# Antibody swaps against a Brevibacterium META domain-containing protein

The target was a META domain-containing protein from Brevibacterium: MADPTPQVQGRWNAQDPANAFLSFGDLVPEGESRPFTNPGEGQLSGSDGCNGVGGSYRPDGDTATIRRGPSTLRACPGVDTWLRGAAKVRVDGDTLHVFNSRDEEIGTLTRAHDA

The starting antibody Fv, numbered sequentially along each chain, was: VH: EVQLVESGGGLVQPGGSLRLSCAASGFTFIDFWMNWVRQAPGKGLEWVGDIGDEPLNYTTHYAESVKGRFTISRDDSKNSLYLQMNSLKTEDTAVYYCARTNLYVPGEDNEDLRKAPWGQGTTVTVSS VL: DIVMTQTPLSLSVTPGQPASISCKSSQSVLNDDGASQLNWVLQKPGQSPQRLIYEASNRDSGVPDRFSGSGSGTDFTLKISRVEAEDVGVYYCMQTYILYTFGQGTKLEIK

Backbone model:
């Protein structure tokens, strides 16, 4: 059975760096398993502009907690990779507030609209 | 058992073209950045270039010695990495290896993801 | 590009004796997490290259503990405490911080 669509679902873009984003996918249905994503979680993909920022997420109302999966650790001089610190998010309309593991807000993303 | 198997090497004249392939197995290919590295006869290793994954929009980077002549691509549905070599020069004569970039999980030590295996190589000879 | 300079370029070692190889980078390869993106790679005769050491000092699985890496930032050393016959080959340092670059290689032979 499909779970209700999480409020965080979809793609959210950074203003800087312009190629940074988080994308929250469908929840894993009860009784299925996937690499790095447990039932009740959804797949998270993304980039901080230099390395991947992916893994899984667990929604809770208008928030979600991020569990980081595998990524590269390359250096990109001149790129502000603030999104690498993302651990929790909160939806506020078309704005996604991003928090680190110490529950400090580190930035915001903007909802990407279809095309 | 991670495996990387290069193919497509051969003899080609200067100015010619050649396409190398690398077939990957034993890991989730779409998650990894991939590299080409070459070694001219009697010489050291030289990085040729890399290609990123889908979240990085398959970005590519090249060594200066090949920039503008070589193109790296990948087909995630076929677990395959490619190297298109154009305008070949005699100094491009080498064994070409594909190699997997390692991955890290924050706060976790995952040896299998940190492994950086190499293929066996395929030989390209550019000669008049 | 980050230039990697190895010394010496050649070593001839009596079995059982130590060996030491230096690698210097033209700029720091220390990432934001405090890990130097410096690897040591061995190419044995007739074989593909194999990584021995990652992040300057961590041995890959199956690498004997007679191999040790040290250093940080720009200056790195690979040591073999007692060289054995199977250690012959060419040793490369390789940085993975900004793109990839290799040192020139150090050929190790048994005297």
């Amino acid at each position: 059975m499909a779970d209700p669509t999480p409020q965080v679902q979809g793609r959210w873009n950074a203003q800087d760096p312009a190629n940074a984003f988080l994308s929250f996918g469908d929840l894993v249905p009860e009784g299925e398993s996937r690499p790095f994503t447990n039932p009740g979680e959804g797949q998270l993909s993304g980039s901080d502009g230099c390395n991947g920022v992916g893994g899984s997420y667990r929604p809770d109302g208008d928030t979600a907690t991020i569990r980081r999966g595998p990524s590269t650790l390359r250096a990109c001089p001149g790129v502000d990779t603030w999104l690498r610190g993302a651990a929790k998010v909160r939806v506020d309309g078309d704005t996604l507030h991003v928090f680190n593991s110490r529950d400090e807000e580190i930035g915001t993303l903007t909802r990407a609209h279809d095309a | 058992e991670v495996q990387l198997v290069e193919s497509g090497g051969g003899l080609v004249q200067p100015g010619g073209s050649l396409r190398l392939s690398c077939a990957a197995s034993g890991f989730t290919f779409i998650d990894f950045w991939m590299n080409w590295v070459r070694q001219a006869p009697g010489k050291g290793l030289e990085w040729v270039g890399d290609i990123g994954d889908e979240p990085l929009n398959y970005t590519t980077h090249y060594a200066e010695s090949v920039k503008g002549r070589f193109t790296i691509s990948r087909d995630d549905s076929k677990n395959s990495l490619y190297l298109q070599m154009n305008s070949l020069k005699t100094e491009d004569t080498a064994v070409y290896y594909c190699a997997r970039t390692n991955l890290y999980v924050p706060g976790e030590d995952n040896e299998d993801l940190r492994k950086a295996p190499w293929g066996q190589g395929t030989t390209v000879t550019v000669s008049s | 590009d980050i230039v990697m300079t190895q010394t010496p370029l050649s070593l001839s070692v009596t079995p059982g004796q130590p060996a030491s190889i230096s690698c210097k980078s033209s700029q720091s390869v220390l990432n934001d997490d405090g890990a130097s993106q410096l690897n040591w790679v061995l190419q044995k005769p007739g074989q593909s290259p194999q990584r021995l050491i990652y992040e300057a000092s961590n041995r890959d699985s199956g690498v004997p503990d007679r191999f040790s890496g040290s250093g940080s930032g720009t200056d790195f050393t690979l040591k073999i405490s007692r060289v054995e016959a199977e250690d012959v080959g060419v040793y490369y340092c390789m940085q993975t911080y900004i793109l990839y670059t290799f040192g020139q290689g150090t050929k190790l032979e048994i005297k």

All structures and binding changes here were computed by a model, not observed.

## Heavy-chain tryptophan 33 to tyrosine

Heavy-chain Trp33, in CDR-H1, lay against target Thr72 and Arg74. Carrying tyrosine there, the binder was predicted to attach far less firmly. The candidate could not be placed reliably on the target, perhaps because a single ring covered too little of this loop. The starting design remained the baseline.

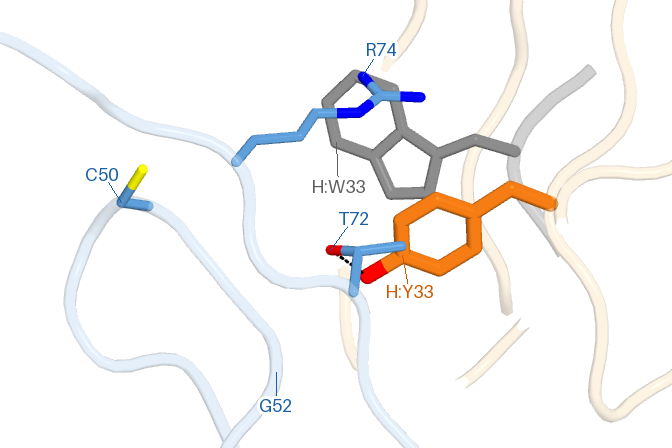
Heavy-chain tryptophan 33 (gray) to tyrosine (orange), with target Cys50, Gly52, Thr72 and Arg74 (blue). These views use one predicted model apiece and draw its polar contacts as dashes; the description keeps to bonds found in a majority of the models.

## Light-chain isoleucine 98 to valine

Light-chain Ile98, in CDR-L3, touched target Pro77. After the swap to valine, the binder was expected to bind about as before. Valine still reached the proline, suggesting that isoleucine's extra carbon added little. The baseline kept isoleucine.

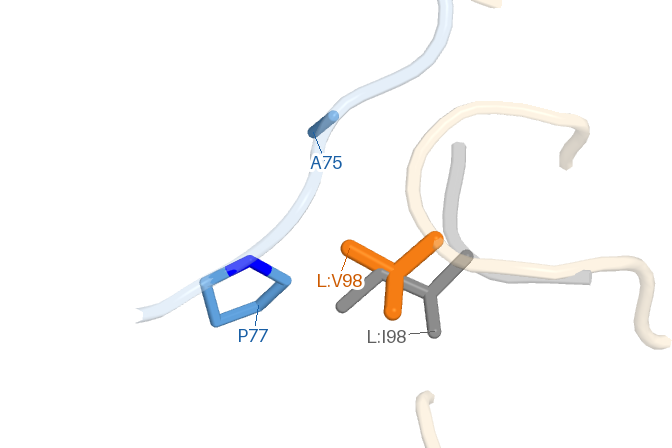
Light-chain isoleucine 98 to valine, with target Ala75 and Pro77.

## Heavy-chain tyrosine 104 to tryptophan

Heavy-chain Tyr104, in CDR-H3, made a backbone-to-backbone hydrogen bond with target Ser71 and rested on target Leu73. The tryptophan variant behaved in the model as a severely compromised binder and was dropped. No dependable bound arrangement emerged. The larger ring may not have fitted where the two backbones paired.

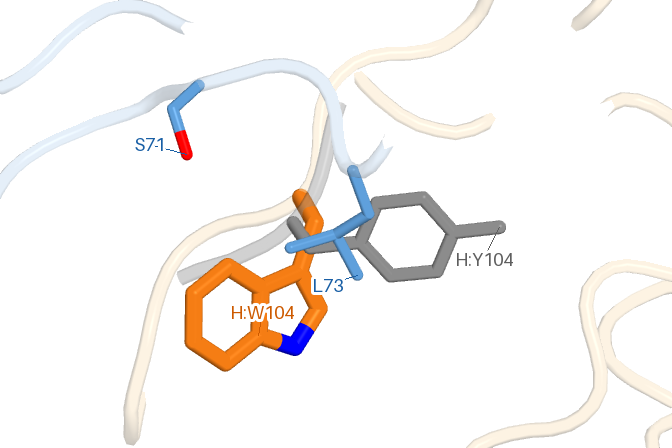
Heavy-chain tyrosine 104 to tryptophan, with target Ser71 and Leu73.

## Heavy-chain isoleucine 30 to serine, light-chain alanine 35 to histidine and light-chain tyrosine 97 to leucine

Heavy-chain Ile30 (CDR-H1) and light-chain Ala35 (CDR-L1) had no lasting target contact. Light-chain Tyr97 (CDR-L3) touched target Ala75, and their backbones shared a hydrogen bond. With all three swaps, predicted affinity rose, and this candidate became the baseline.

Leucine kept both Ala75 interactions, the serine and histidine made no consistent contact, and light-chain Asp33 now reached target Leu73. The light-chain loops may have settled better, but no single swap could be credited.

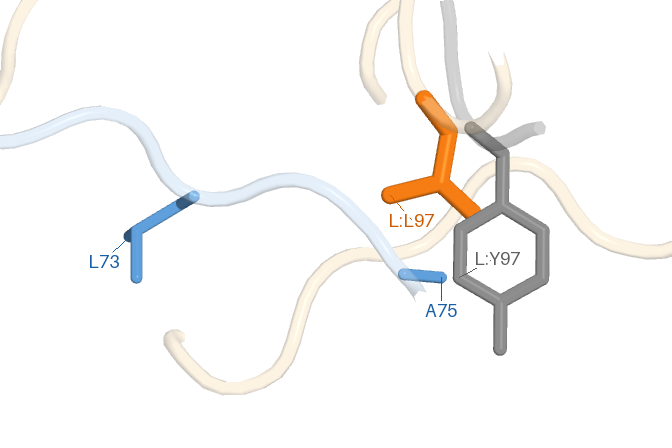
Light-chain tyrosine 97 to leucine, with target Leu73 and Ala75.

## Heavy-chain tryptophan 33 to tyrosine, light-chain leucine 97 to tyrosine and light-chain isoleucine 98 to tryptophan

Heavy-chain Trp33 covered target Thr72 and Arg74, light-chain Leu97 paired with target Ala75, and light-chain Ile98 touched target Ala75 and Pro77. It seemed that these swaps left predicted affinity far lower, and none was kept. The model found no convincing placement. Heavy-chain Tyr33 had done similar damage alone, so the effect of the light-chain swaps remained unclear.

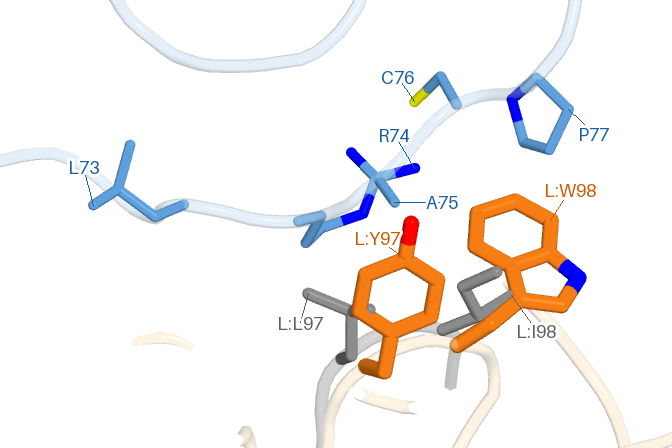
Light-chain isoleucine 98 to tryptophan and leucine 97 to tyrosine, laid onto the baseline's pose, with target Leu73 through Pro77.

## Heavy-chain tryptophan 33 to isoleucine

This candidate replaced the rings lying on target Thr72 and Arg74 with a branched aliphatic group. Carrying isoleucine, the binder was predicted to hold on far less firmly, so tryptophan stayed.

Isoleucine still touched both residues, although light-chain Asp33 lost target Leu73. Together with the tyrosine result, this suggested that the site needed tryptophan's broad, flat face, a shape well suited to lying against arginine.

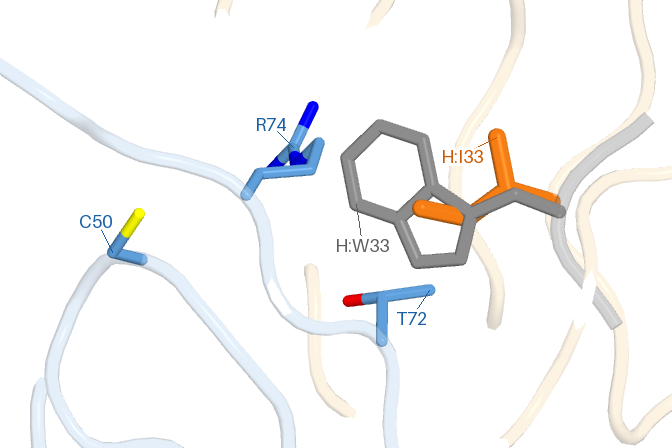
Heavy-chain tryptophan 33 to isoleucine, with target Cys50, Thr72 and Arg74.

## Light-chain glutamine 37 to leucine

Light-chain Gln37, in CDR-L1, had no stable contact with the target. With leucine there, computed affinity rose sharply, making this the new baseline.

The new leucine nestled against target Leu73, which also gained light-chain His35 as a partner while losing light-chain Asp33. Heavy-chain Leu113 picked up target Phe36. Trading a polar amide for hydrocarbon probably helped shield Leu73 from water.

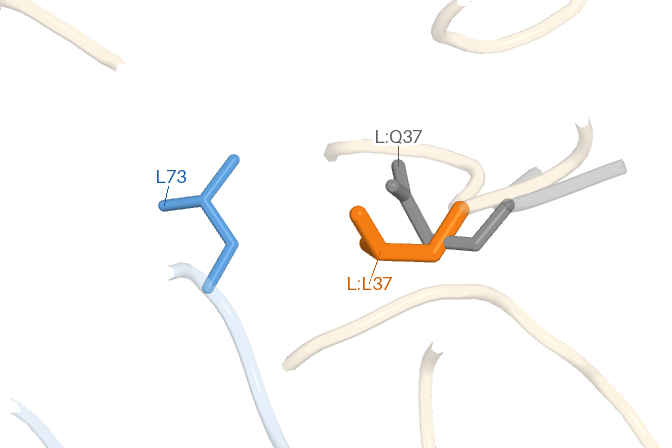
Light-chain glutamine 37 to leucine, with target Leu73.

## Heavy-chain asparagine 102 to proline

Heavy-chain Asn102, in CDR-H3, only grazed target Thr72. After the swap to proline, the binder was expected to bind tighter, and the swap joined the baseline.

Proline's contact was just as marginal, so contacts did not explain the gain. Its ring restricts backbone rotation and may have steadied the neighbouring residues in their binding shape.

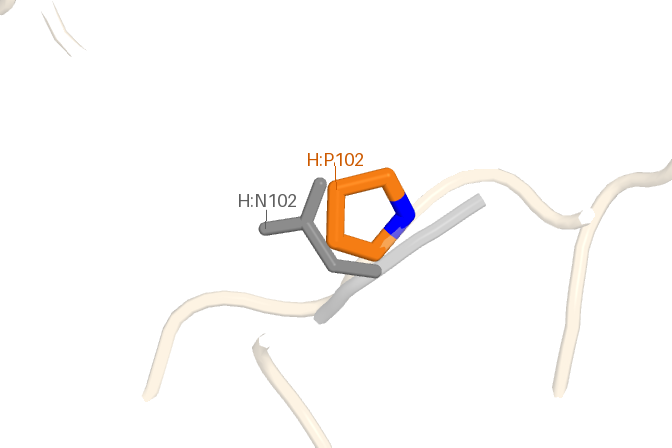
Heavy-chain asparagine 102 to proline, with no target residue close enough to be drawn.

## Heavy-chain leucine 56 to threonine

Heavy-chain Leu56, in CDR-H2, sat against target Ser47, Cys50 and Asn51. The threonine variant was modelled as a weaker binder and was set aside. Threonine held none of those contacts steadily. Although the patch was partly polar, leucine's reach apparently mattered more than offering it a hydroxyl.

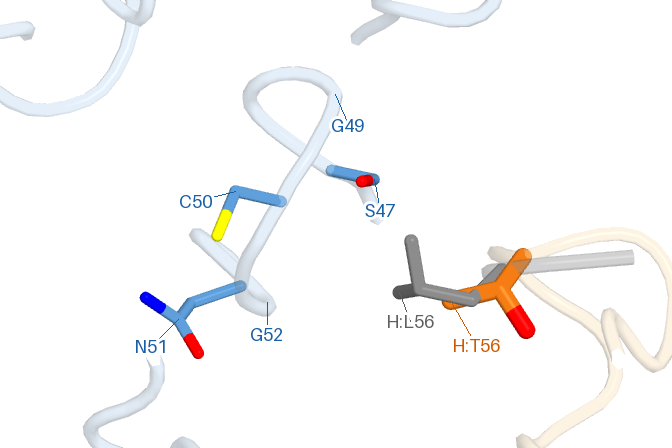
Heavy-chain leucine 56 to threonine, with target Ser47, Cys50 and Asn51.

## Heavy-chain proline 102 to asparagine, heavy-chain leucine 103 to asparagine and light-chain leucine 97 to isoleucine

In CDR-H3, heavy-chain Pro102 brushed target Thr72, while heavy-chain Leu103 spanned target Pro70, Ser71 and Thr72. Light-chain Leu97 paired with target Ala75. With these swaps, predicted affinity fell steeply, and the baseline stood.

Heavy-chain Asn102 and light-chain Ile97 kept their predecessors' contacts, but heavy-chain Asn103 missed target Thr72, and heavy-chain Leu113 lost target Phe36. Poorer packing and removal of the helpful proline probably contributed, though the swaps' shares could not be separated.

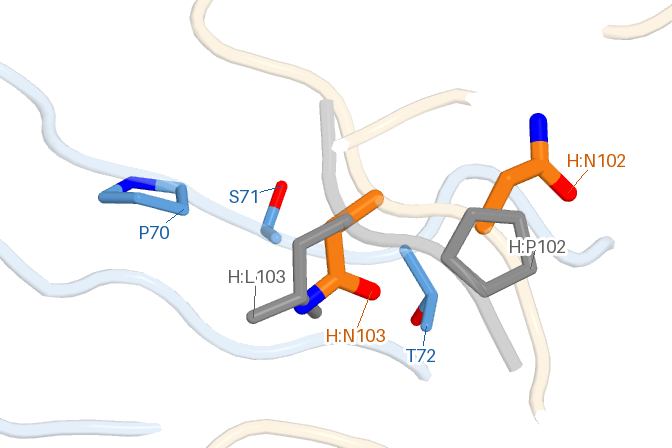
Heavy-chain leucine 103 and proline 102, each to asparagine, with target Pro70, Ser71 and Thr72.

## Heavy-chain tyrosine 104 to lysine

Heavy-chain Tyr104 still bonded to the backbone of target Ser71 and leaned on target Leu73. Lysine appeared to leave computed affinity lower and was not retained.

It preserved both interactions, and heavy-chain Val105 gained target Gly69. However, target Leu73 lost its contact with light-chain His35 and the hydrogen bond from light-chain Asn31 to its backbone. Tyrosine may have organized this neighbourhood in a way that neither flexible lysine nor bulky tryptophan could.

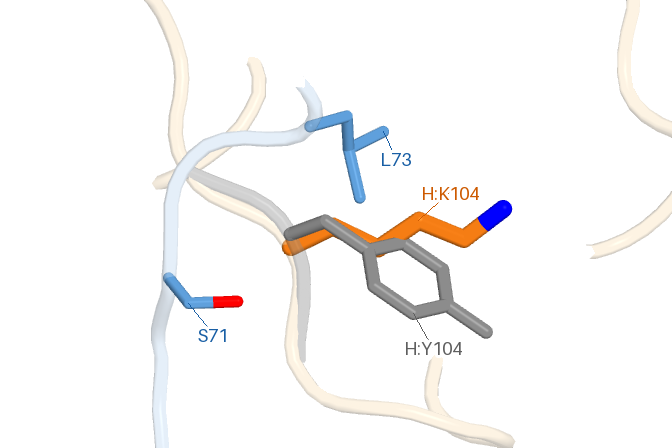
Heavy-chain tyrosine 104 to lysine, with target Ser71 and Leu73.

## Light-chain leucine 97 to valine

Light-chain Leu97 met target Ala75 through packing and a backbone hydrogen bond. Carrying valine, the binder was predicted to attach less firmly, so leucine stayed. Both interactions survived, leaving the loss unexplained by contacts. Valine, shorter and branched nearer the backbone, may have filled the space less snugly.

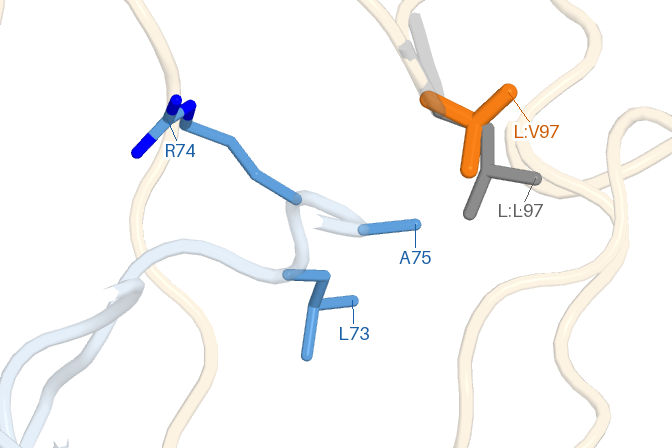
Light-chain leucine 97 to valine, with target Leu73, Arg74 and Ala75.

## Heavy-chain leucine 103 to valine

Heavy-chain Leu103 stretched along target Pro70, Ser71 and Thr72. After the swap to valine, the binder was expected to bind much more loosely, and the baseline was unchanged.

Like asparagine, valine kept the first two contacts but missed Thr72, while heavy-chain Val105 gained target Gly69. Spanning this stretch seemed to require both leucine's length and its nonpolar tip.

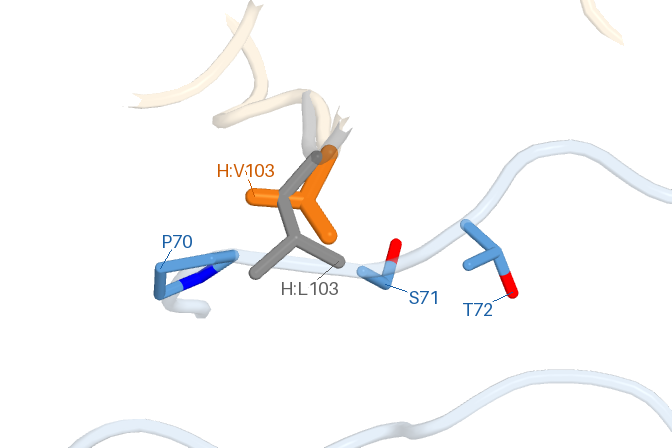
Heavy-chain leucine 103 to valine, with target Pro70, Ser71 and Thr72.

## Light-chain aspartate 33 to tryptophan

Light-chain Asp33, in CDR-L1, formed a salt bridge with Arg84 on a target helix. The tryptophan variant was predicted to be roughly equivalent to the baseline, which kept aspartate.

Tryptophan lay against target Leu73 and Arg84. That packing may have offset the lost salt bridge, or the bridge may have contributed little.

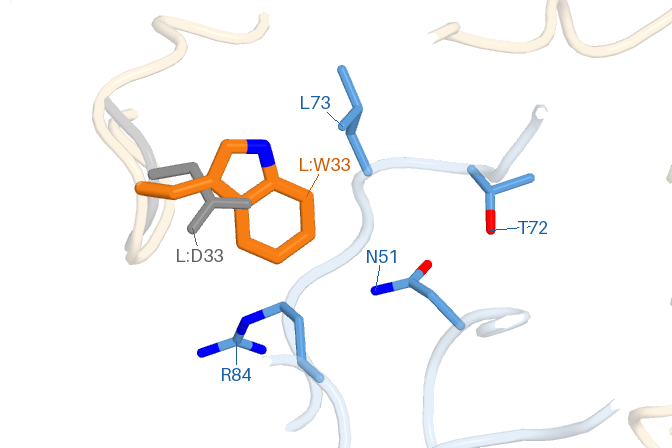
Light-chain aspartate 33 to tryptophan, with target Asn51, Thr72, Leu73 and Arg84.

## The resulting design

The best design carried heavy-chain Ser30 and Pro102 with light-chain His35, Leu37 and Leu97. It was predicted to bind far better than the start, with a confidently modelled interface.

Its sequence was: VH: EVQLVESGGGLVQPGGSLRLSCAASGFTFSDFWMNWVRQAPGKGLEWVGDIGDEPLNYTTHYAESVKGRFTISRDDSKNSLYLQMNSLKTEDTAVYYCARTPLYVPGEDNEDLRKAPWGQGTTVTVSS VL: DIVMTQTPLSLSVTPGQPASISCKSSQSVLNDDGHSLLNWVLQKPGQSPQRLIYEASNRDSGVPDRFSGSGSGTDFTLKISRVEAEDVGVYYCMQTLILYTFGQGTKLEIK

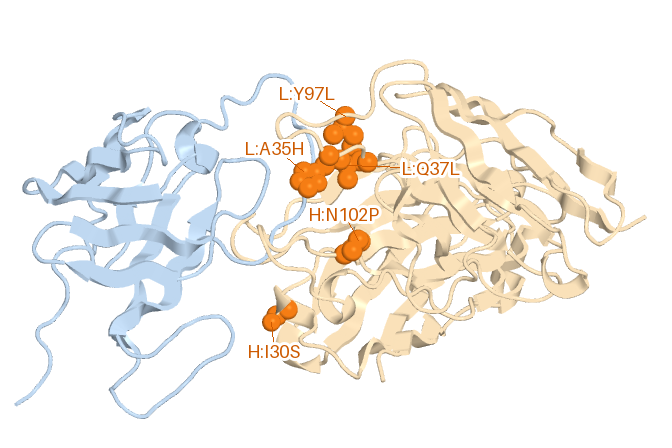
The whole final complex, with the target pale blue, the binder pale orange and side chains that differ from the start as orange spheres.

## What this target wanted from a binder

The predictions favored a close, largely nonpolar fit around the target loop from Pro70 to Pro77. On the heavy chain, that meant broad Trp33 over target Thr72 and Arg74, Leu103 along target Pro70 to Thr72, and the single ring of Tyr104 beside target Leu73. Heavy-chain Pro102 possibly stiffened CDR-H3, while heavy-chain Leu56 reached a separate patch around target Cys50.

On the light chain, they favored hydrophobic Leu37 against target Leu73, and leucine over valine at position 97. Backbone hydrogen bonds to target Ser71 and Ala75 accompanied this packing. Light-chain positions 33 and 98 were more forgiving, accepting tryptophan and valine respectively.

The predictions argued against shrinking heavy-chain Trp33, putting tryptophan or lysine at heavy-chain position 104, or exchanging the tested interface leucines for shorter or polar residues. Side-chain shape appeared to matter even when the same target residues stayed in contact.